The target is a bacterial 2Fe-2S ferredoxin.

Target sequence: MKAINITFTFQDGQPDQTHVAAEGESVLDVALNNNIQLQHNCGGVCGCSTCHVYIEQGENDLPEISDAEEDFIDRAENPRINSRLACQCVVQGGTSDLVVRIPPQHFLGH

Starting nanobody, numbered sequentially along the chain: QVQLQESGGGLVQPGGSLRLSCAASGTILSDFTNGWYRQAPGKERELVASITPNGRAFYAESVEGRFTISRDNVKNTLYLQMNSLKPEDTAMYYCRDHFFNSWGQGTQVTVSS

Predicted structure:
Amino acid sequence: MKAINITFTFQDGQPDQTHVAAEGESVLDVALNNNIQLQHNCGGVCGCSTCHVYIEQGENDLPEISDAEEDFIDRAENPRINSRLACQCVVQGGTSDLVVRIPPQHFLGH
Amino acid sequence: QVQLQESGGGLVQPGGSLRLSCAASGTILSDFTNGWYRQAPGKERELVASITPNGRAFYAESVEGRFTISRDNVKNTLYLQMNSLKPEDTAMYYCRDHFFNSWGQGTQVTVSS
């Protein structure tokens, strides 16, 4: 099984974390499997703008962003040119190591 | 409500071919990256192939050159053409919509003499 490293950095100042990702896992999958708090209410009627992250390194090797994904990102807090939805950042063959920045999460108690 | 319905599985001899279909409702497959995954007994679920909104395909090394993923945007249906099937391709095959994190019920593919 081919694997890459995802390094998560945190806009709120938490220390960096590096975790292994397998082919077919999304950035969201890896974050949740490793207890990283990332909003992910993607099953709702309004779609998912809450798994918003910034791809600091490796973006060119990810699936391309669609107009539909951009529409959800436009509703996120502080969108940037390197904004993606974590659920769409699927690790595939040829994907290089990723650096992903997690914006502030607005969960109570976290 | 997202629904994904796989079909096209079955029993086939080594070297044979099958075409799997995944009919989707409640999501638009061309808006997001989607794919086929498989799980053999006692193994973890693994990626087989994925397709991006622009139609770019990726394949696991074990199936590259033998399988082809495609999407019919009018029918909102994902396909997996499987050629030159081997016994190690025996598994339950699932389609997945990454945006809603939805899976179908699966369709069984069995490659045996």
């Amino acid at each position: 099984m081919k694997a890459i490293n995802i390094t998560f950095t945190f806009q709120d100042g938490q220390p960096d974390q590096t975790h292994v990702a397998a082919e077919g896992e999304s950035v969201l999958d890896v974050a949740l499997n490793n207890n990283i708090q990332l909003q992910h209410n993607c099953g709702g009627v309004c779609g998912c703008s809450t798994c918003h992250v910034y791809i600091e390194q490796g973006e060119n090797d990810l699936p391309e962003i669609s107009d539909a994904e951009e529409d959800f990102i436009d509703r996120a807090e502080n969108p940037r040119i390197n904004s993606r939805l974590a659920c769409q950042c699927v690790v595939q063959g040829g994907t290089s190591d990723l650096v992903v920045r997690i914006p502030p999460q607005h969960f109570l108690g976290h | 409500q997202v629904q994904l319905q796989e079909s096209g599985g079955g029993l086939v001899q080594p070297g044979g071919s099958l075409r799997l279909s995944c009919a989707a409702s409640g999501t638009i497959l061309s808006d997001f990256t989607n794919g086929w995954y498989r799980q053999a007994p006692g193994k973890e679920r693994e990626l087989v192939a994925s397709i991006t909104p622009n139609g770019r395909a990726f394949y696991a090394e074990s199936v590259e050159g033998r399988f082809t993923i495609s999407r019919d945007n009018v029918k909102n249906t994902l396909y997996l053409q499987m050629n030159s099937l081997k016994p190690e391709d025996t598994a339950m095959y699932y389609c997945r919509d990454h945006f809603f994190n939805s899976w179908g019920q699966g369709t069984q593919v069995t490659v045996s003499s």

All complexes described here are computer models, and every binding outcome is a prediction drawn from them, not a measurement.

The first mutant carries T52->Y and F58->L in the binder's CDR2. By the model it is less likely to bind than the starting design, which is retained. T52 touches and hydrogen-bonds to target E64, whereas the tyrosine bonds to target Q92 instead, and binder S50 loses its own bond to Q92. L58 still touches Q92. The larger side chain at 52 may disturb an existing polar arrangement.

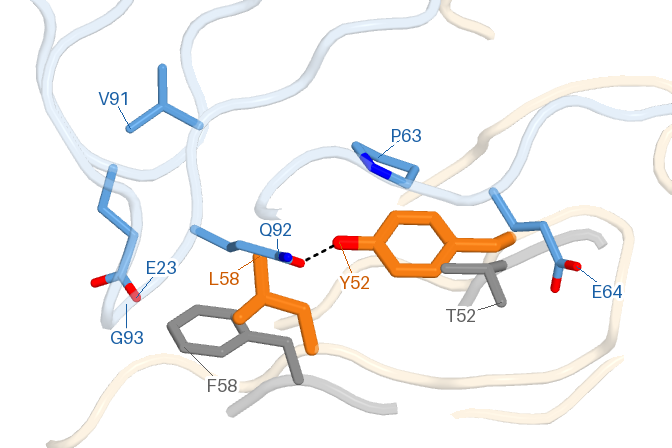
T52->Y and F58->L near target P63, E64 and Q92, with old side chains gray, new ones orange and target residues blue. Dashes in these pictures mark polar contacts in a single prediction; a bond that most other predictions lack is treated as absent in the text.

Next come F32->W and T33->Y in CDR1, with F100->Y in CDR3. Binding becomes far less likely in the model, so the starting design stays. F32 lies against target A68, F72 and Q88, T33 meets P63 and bonds through its backbone to Q88, and F100 only grazes the loop around G43. The mutant cannot be placed reliably, so contacts do not reveal the cause.

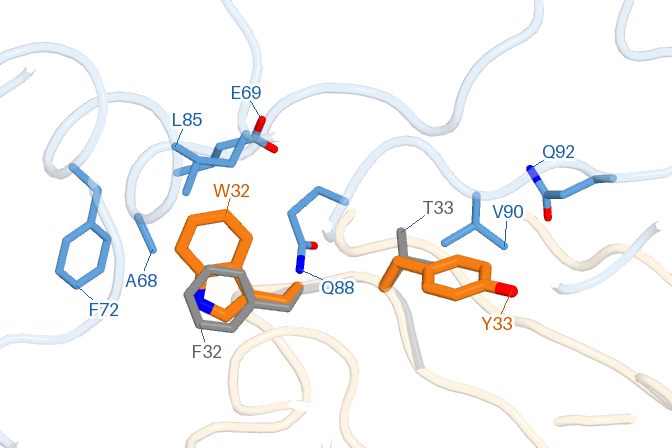
F32->W and T33->Y, overlaid on the earlier pose, near target A68, F72 and Q88.

A third mutant combines T33->Y, F58->Y and F99->I, one in each CDR. The model rates it more likely to bind, and it becomes the best design so far. Y33 keeps the threonine's contacts, reaches target V90 and hydrogen-bonds to Q92. Y58 adds bonds to target E23 and the backbone of G93. I99 retains target F72 but gives up L85, while binder H98 gains a bond to the backbone of C87. The tyrosines plausibly suit this partly polar surface by offering both a ring and a hydroxyl, though the credit cannot be divided.

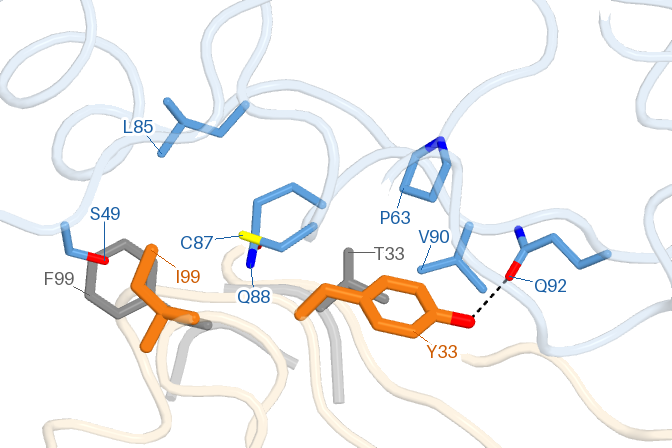
F99->I and T33->Y near target L85, Q88, V90 and Q92.

With Y58->F and, at the base of CDR3, R96->A, the mutant is far less likely to bind, by the model, than the best design so far. No dependable pose emerges. Phenylalanine lacks the hydroxyl of Y58, and alanine cannot form the salt bridge from R96 to target D29. Since the starting design docks with F58, the missing charge is the stronger suspect.

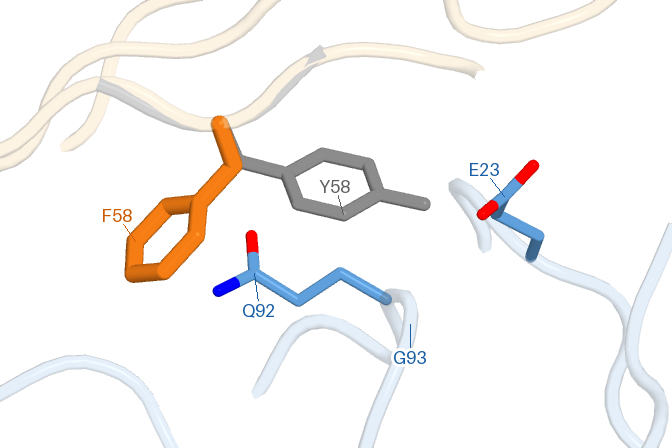
Y58->F, overlaid on the earlier pose, near target E23, Q92 and G93.

F32->L together with Y58->K sharply lowers the predicted chance of binding, and neither is kept. Leucine retains target Q88 but misses the helix residues A68 and F72. Lysine merely brushes Q92 and G93, and does not pair with E23 despite its opposite charge. Binder D31 also loses target A68, and Y33 its bond to Q92. Both sites seem to benefit from a broad ring.

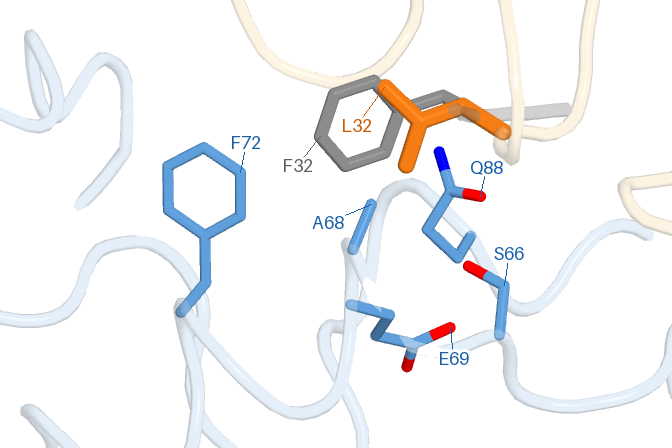
F32->L near target A68, F72 and Q88.

The replacements F32->H and N54->F give a mutant that the model finds much less likely to bind and cannot position with confidence. Histidine offers a smaller, more polar ring to target A68 and F72. In CDR2, phenylalanine cannot reproduce the hydrogen bond from N54 to target E64. Either could be responsible, and both are dropped.

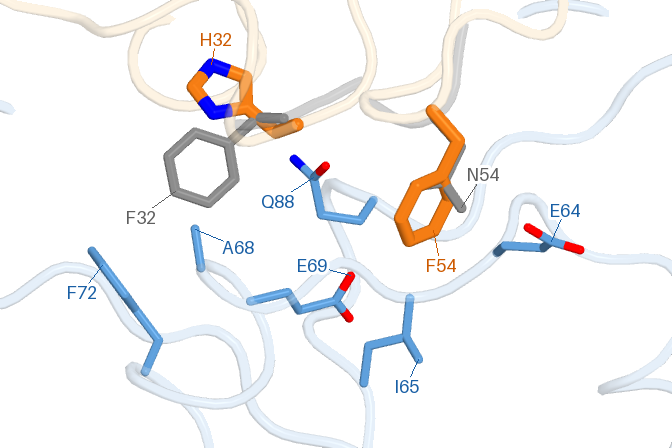
F32->H and N54->F, overlaid on the earlier pose, near target E64, A68 and F72.

Y58->S is then paired with R96->L. Predicted binding is far less likely, and the best design so far stands. The pose is uncertain, but serine is presumably too short to reach the tyrosine's partners, target E23 and G93. Leucine restores some of the arginine's bulk without the charge that complements target D29.

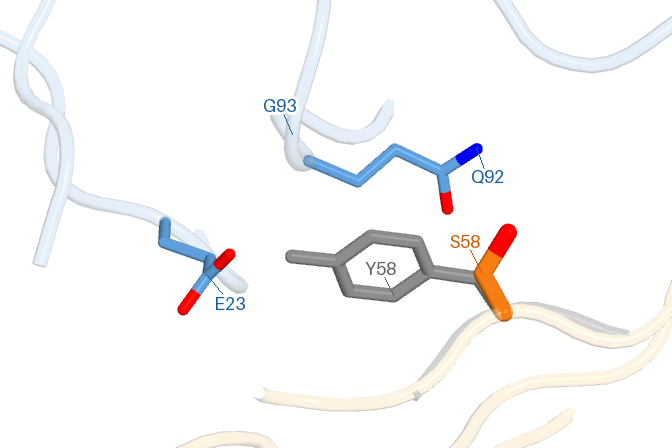
Y58->S, overlaid on the earlier pose, near target E23, Q92 and G93.

Another mutant has N54->Q and R96->Y. It too is much less likely to bind in the model, and is set aside with no settled pose. Glutamine preserves the amide that bonds to target E64 but holds it farther out. Tyrosine can donate a hydrogen bond yet cannot make a salt bridge with target D29. Each loss of R96 has now accompanied a large decline, always alongside another replacement.

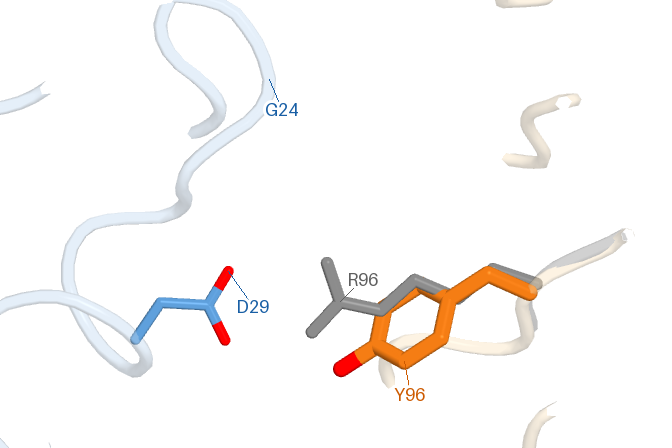
R96->Y, overlaid on the earlier pose, near target G24 and D29.

F32->W, P53->A and N101->P together make binding far less likely, by the model, and the mutant is discarded. Beforehand, F32 meets the target helix bearing A68 and F72, P53 in CDR2 rests against target S66, and N101 in CDR3 only skims target D29. Moving prolines can reshape loops, but without a trustworthy pose the cause remains open.

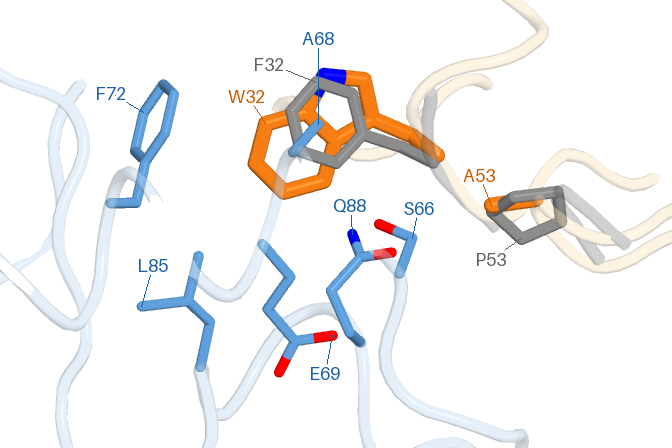
F32->W and P53->A, overlaid on the earlier pose, near target S66, A68 and F72.

For Y33->M with Y58->N, the model predicts a far lower likelihood of binding and finds no convincing placement. Both tyrosines therefore stay. Methionine might cover target P63 and V90 but is a poor hydrogen-bond partner for Q92. Asparagine is polar but probably too short to span target E23, Q92 and G93.

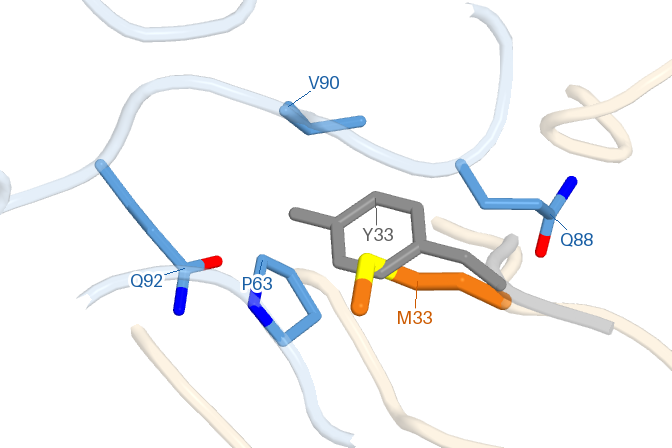
Y33->M, overlaid on the earlier pose, near target P63, V90 and Q92.

F32->W and N101->P return, this time with P53 intact. The mutant is more likely to bind, by the model, and becomes the best design so far. W32 keeps target A68, F72 and Q88 and extends to E69, so the larger ring appears to cover the helix more fully. P101 has no lasting target contact. The earlier mutant with this pair differs only by P53->A, which accounts for its large decline, perhaps because proline shapes CDR2 as well as touching target S66.

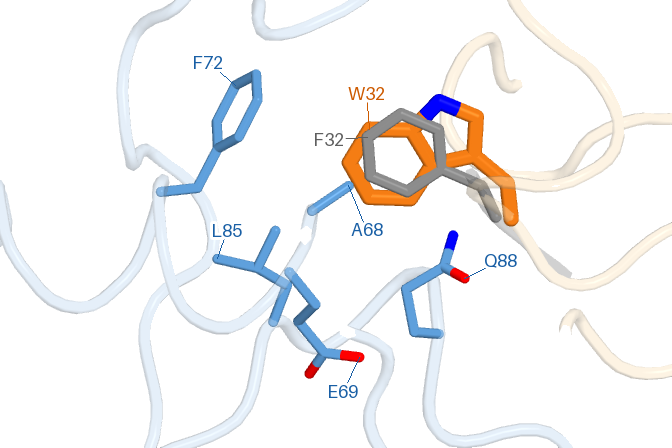
F32->W near target A68, E69, F72 and Q88.

Y33->W, N54->D and Y58->N are tried on this new base. The predicted chance of binding falls steeply, and all are rejected. W33 reproduces the tyrosine's contacts, including the bond to target Q92. D54, however, puts a negative charge beside target E64, where asparagine made a hydrogen bond, and N58 keeps only a faint contact with Q92. Repulsion and lost coverage are the likelier causes.

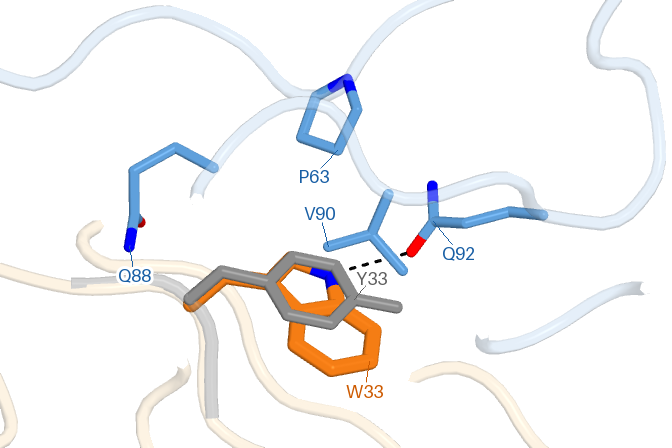
Y33->W near target P63, Q88, V90 and Q92.

A mutant with W32->F, Y33->V and I99->P is judged by the model far less likely to bind, and is not adopted. F32 lacks the tryptophan's contacts with target A68 and E69, and V33 cannot bond to Q92. P99 meets target C42 and C87, where isoleucine had only slight contacts. Hydrogen bonds also vanish from binder D31 to S66, N54 to E64 and Y58 to E23, suggesting a loosening across the interface.

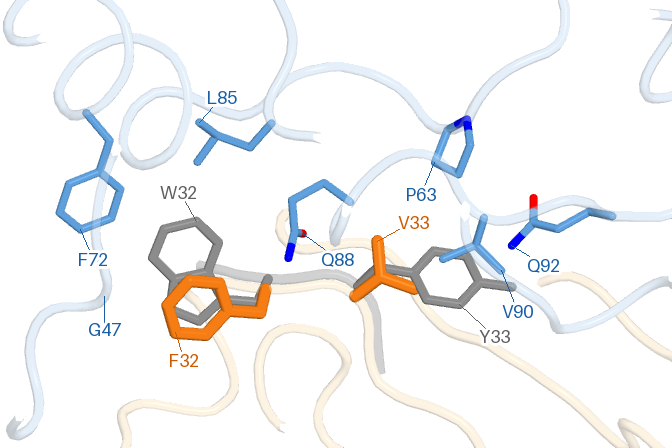
W32->F and Y33->V near target P63, F72, Q88 and Q92.

T52->D with Y58->S is less likely to bind, by the model, so the best design so far is unchanged. T52 by now scarcely meets target P63, but aspartate brings a like charge close to E64. S58 makes no consistent target contact, and binder S50 loses its bond to Q92. Because a pose survives with S58, R96->L looks the likelier cause of the earlier, larger decline with this serine.

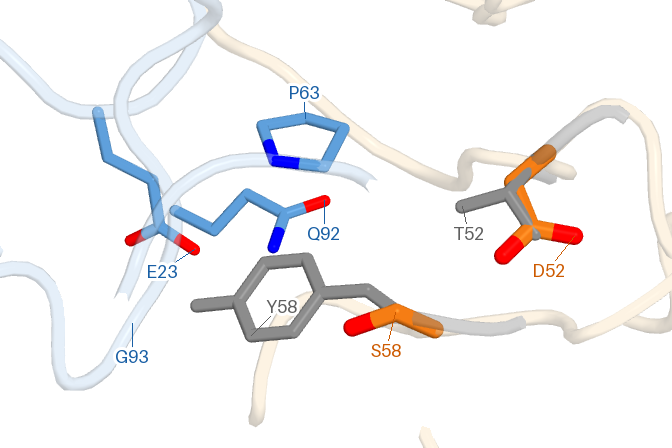
Y58->S and T52->D near target E23, P63, Q92 and G93.

In CDR1, W32->Y and Y33->R are combined. The model makes binding much less likely, and the pair is abandoned without a reliable pose. Tyrosine offers the target helix a smaller ring than tryptophan does. Arginine could in principle bond to target Q92, but it would place a charge against the nonpolar P63 and V90.

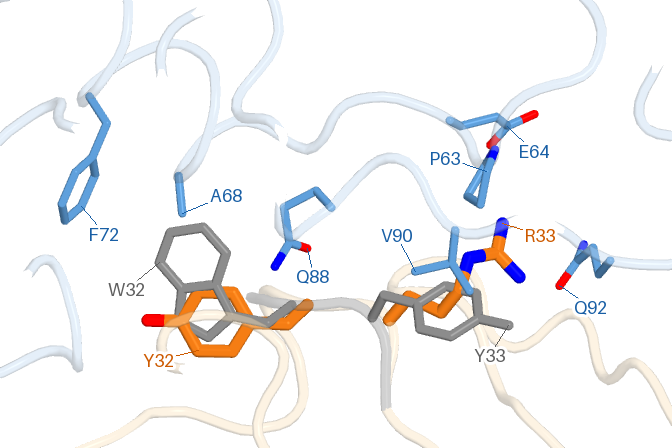
Y33->R and W32->Y, overlaid on the earlier pose, near target P63, F72 and V90.

Y33->E accompanied by D97->P in CDR3 yields a mutant far less likely to bind in the model, and it is not retained. Its placement is unresolved. Glutamate would bring a charge to the same nonpolar target residues, P63 and V90. D97 hardly contacts target Q88, so any harm from proline may come through the loop's shape.

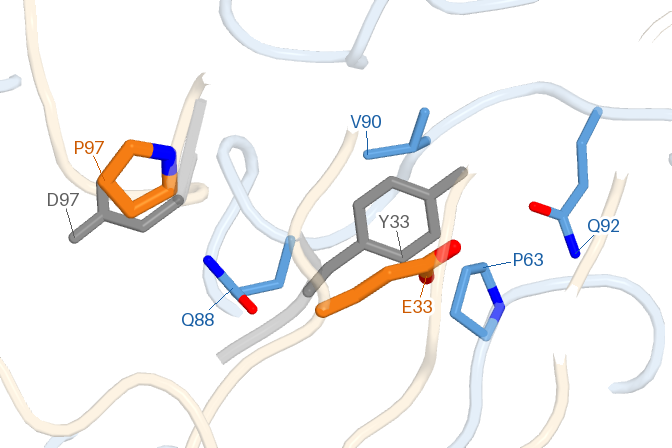
Y33->E and D97->P, overlaid on the earlier pose, near target P63, Q88 and V90.

Three neighbors in CDR3 change in H98->V, I99->N and F100->L. By the model, the likelihood of binding drops greatly, and the existing loop is kept. H98 lies against target V90, whereas I99 only brushes L85, C87 and Q88, and F100 only G43. With no firm pose for the mutant, these modest contacts do not explain so large an effect.

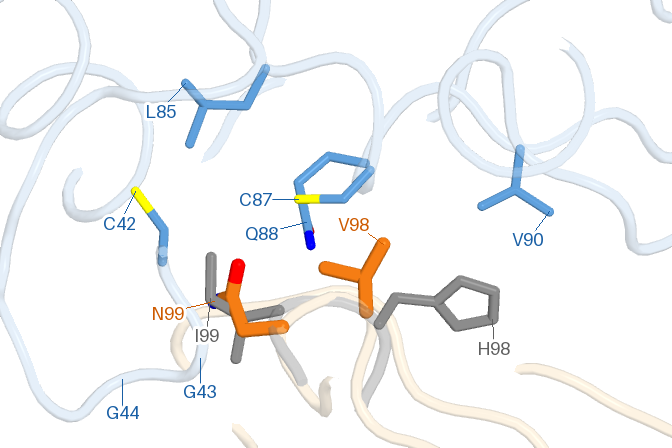
H98->V and I99->N, overlaid on the earlier pose, near target C87, Q88 and V90.

D31->V in CDR1 joins N54->F and Y58->K. This mutant is far less likely to bind, according to the model, and is dropped with its pose undetermined. D31 touches target A68 and makes a backbone bond to S66, which valine could in principle keep. The other replacements remove the groups that bond to target E64, E23 and G93, and may matter more.

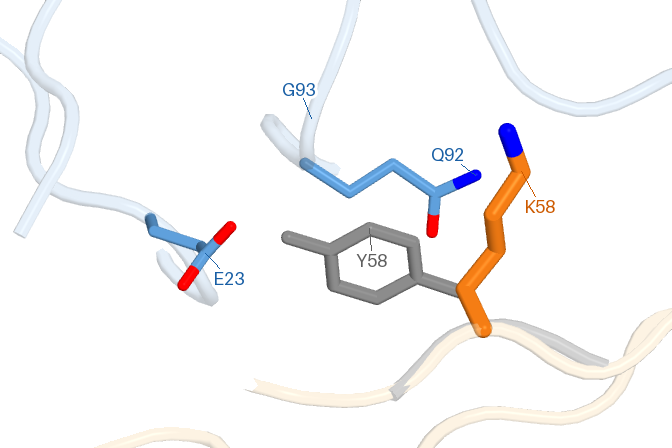
Y58->K, overlaid on the earlier pose, near target E23, Q92 and G93.

G55->D in CDR2 is paired with P101->M in CDR3. The model finds this mutant more likely to bind, and both replacements are kept. Neither glycine nor aspartate at 55 holds a contact with the target. Methionine reaches target L28, which proline does not. This hydrophobic contact is a plausible source of the gain, though an indirect effect of D55 cannot be excluded.

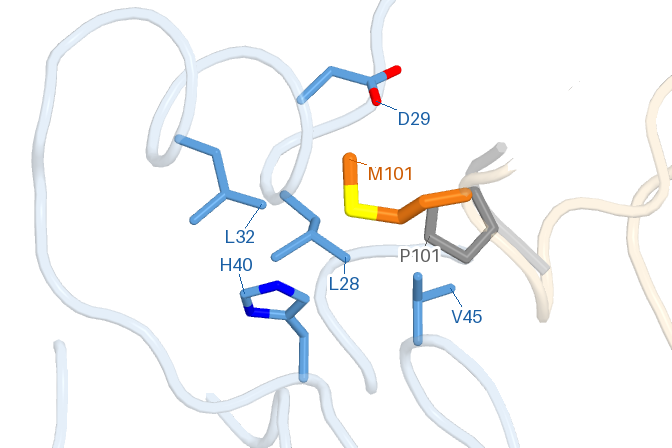
P101->M near target L28, D29 and L32.

That mutant is the best design overall, with a confidently modeled interface, and is predicted to be far more likely to bind than the starting nanobody. It carries F32->W, T33->Y, G55->D, F58->Y, F99->I and N101->M.

Final sequence: QVQLQESGGGLVQPGGSLRLSCAASGTILSDWYNGWYRQAPGKERELVASITPNDRAYYAESVEGRFTISRDNVKNTLYLQMNSLKPEDTAMYYCRDHIFMSWGQGTQVTVSS

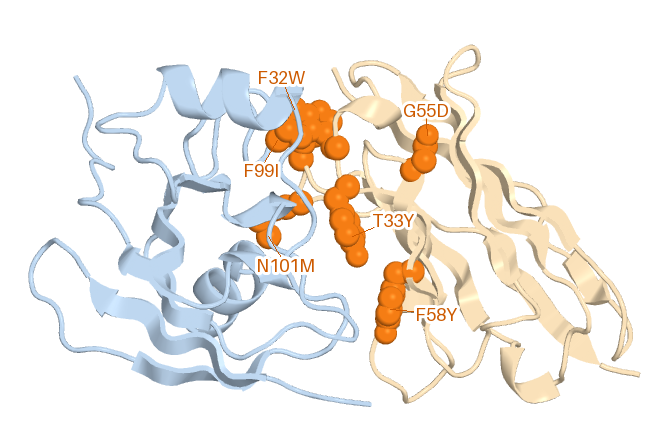
The final complex, with the target pale blue, the binder pale orange and side chains that differ from the start as orange spheres.

For this ferredoxin, the predictions favor large aromatic side chains framed by well-matched polar groups. Binder position 32 does best with tryptophan against target A68, E69, F72 and Q88. Position 33 suits a ring that covers P63 and V90 while bonding to Q92, and position 58 a tyrosine that reaches E23 and G93. The target's acidic residues call for positive charges or hydrogen-bond donors: binder R96 at D29, and N54 and R56 at E64.

Around this core, the favored design keeps P53 against target S66, S50 bonded to Q92, and framework Y37 and L47 beside G24. In CDR3, H98 meets target C87 and V90, I99 pairs its backbone with C46, F100 touches G44, and a hydrophobic M101 reaches L28.

The predictions argue against alanine at binder position 53, acids at 52 or 54 beside target E64, loss of the charge at 96, and nonaromatic residues at 32, 33 or 58. Only the first of these is isolated by a direct comparison, and the rest are inferred from replacements made in combination.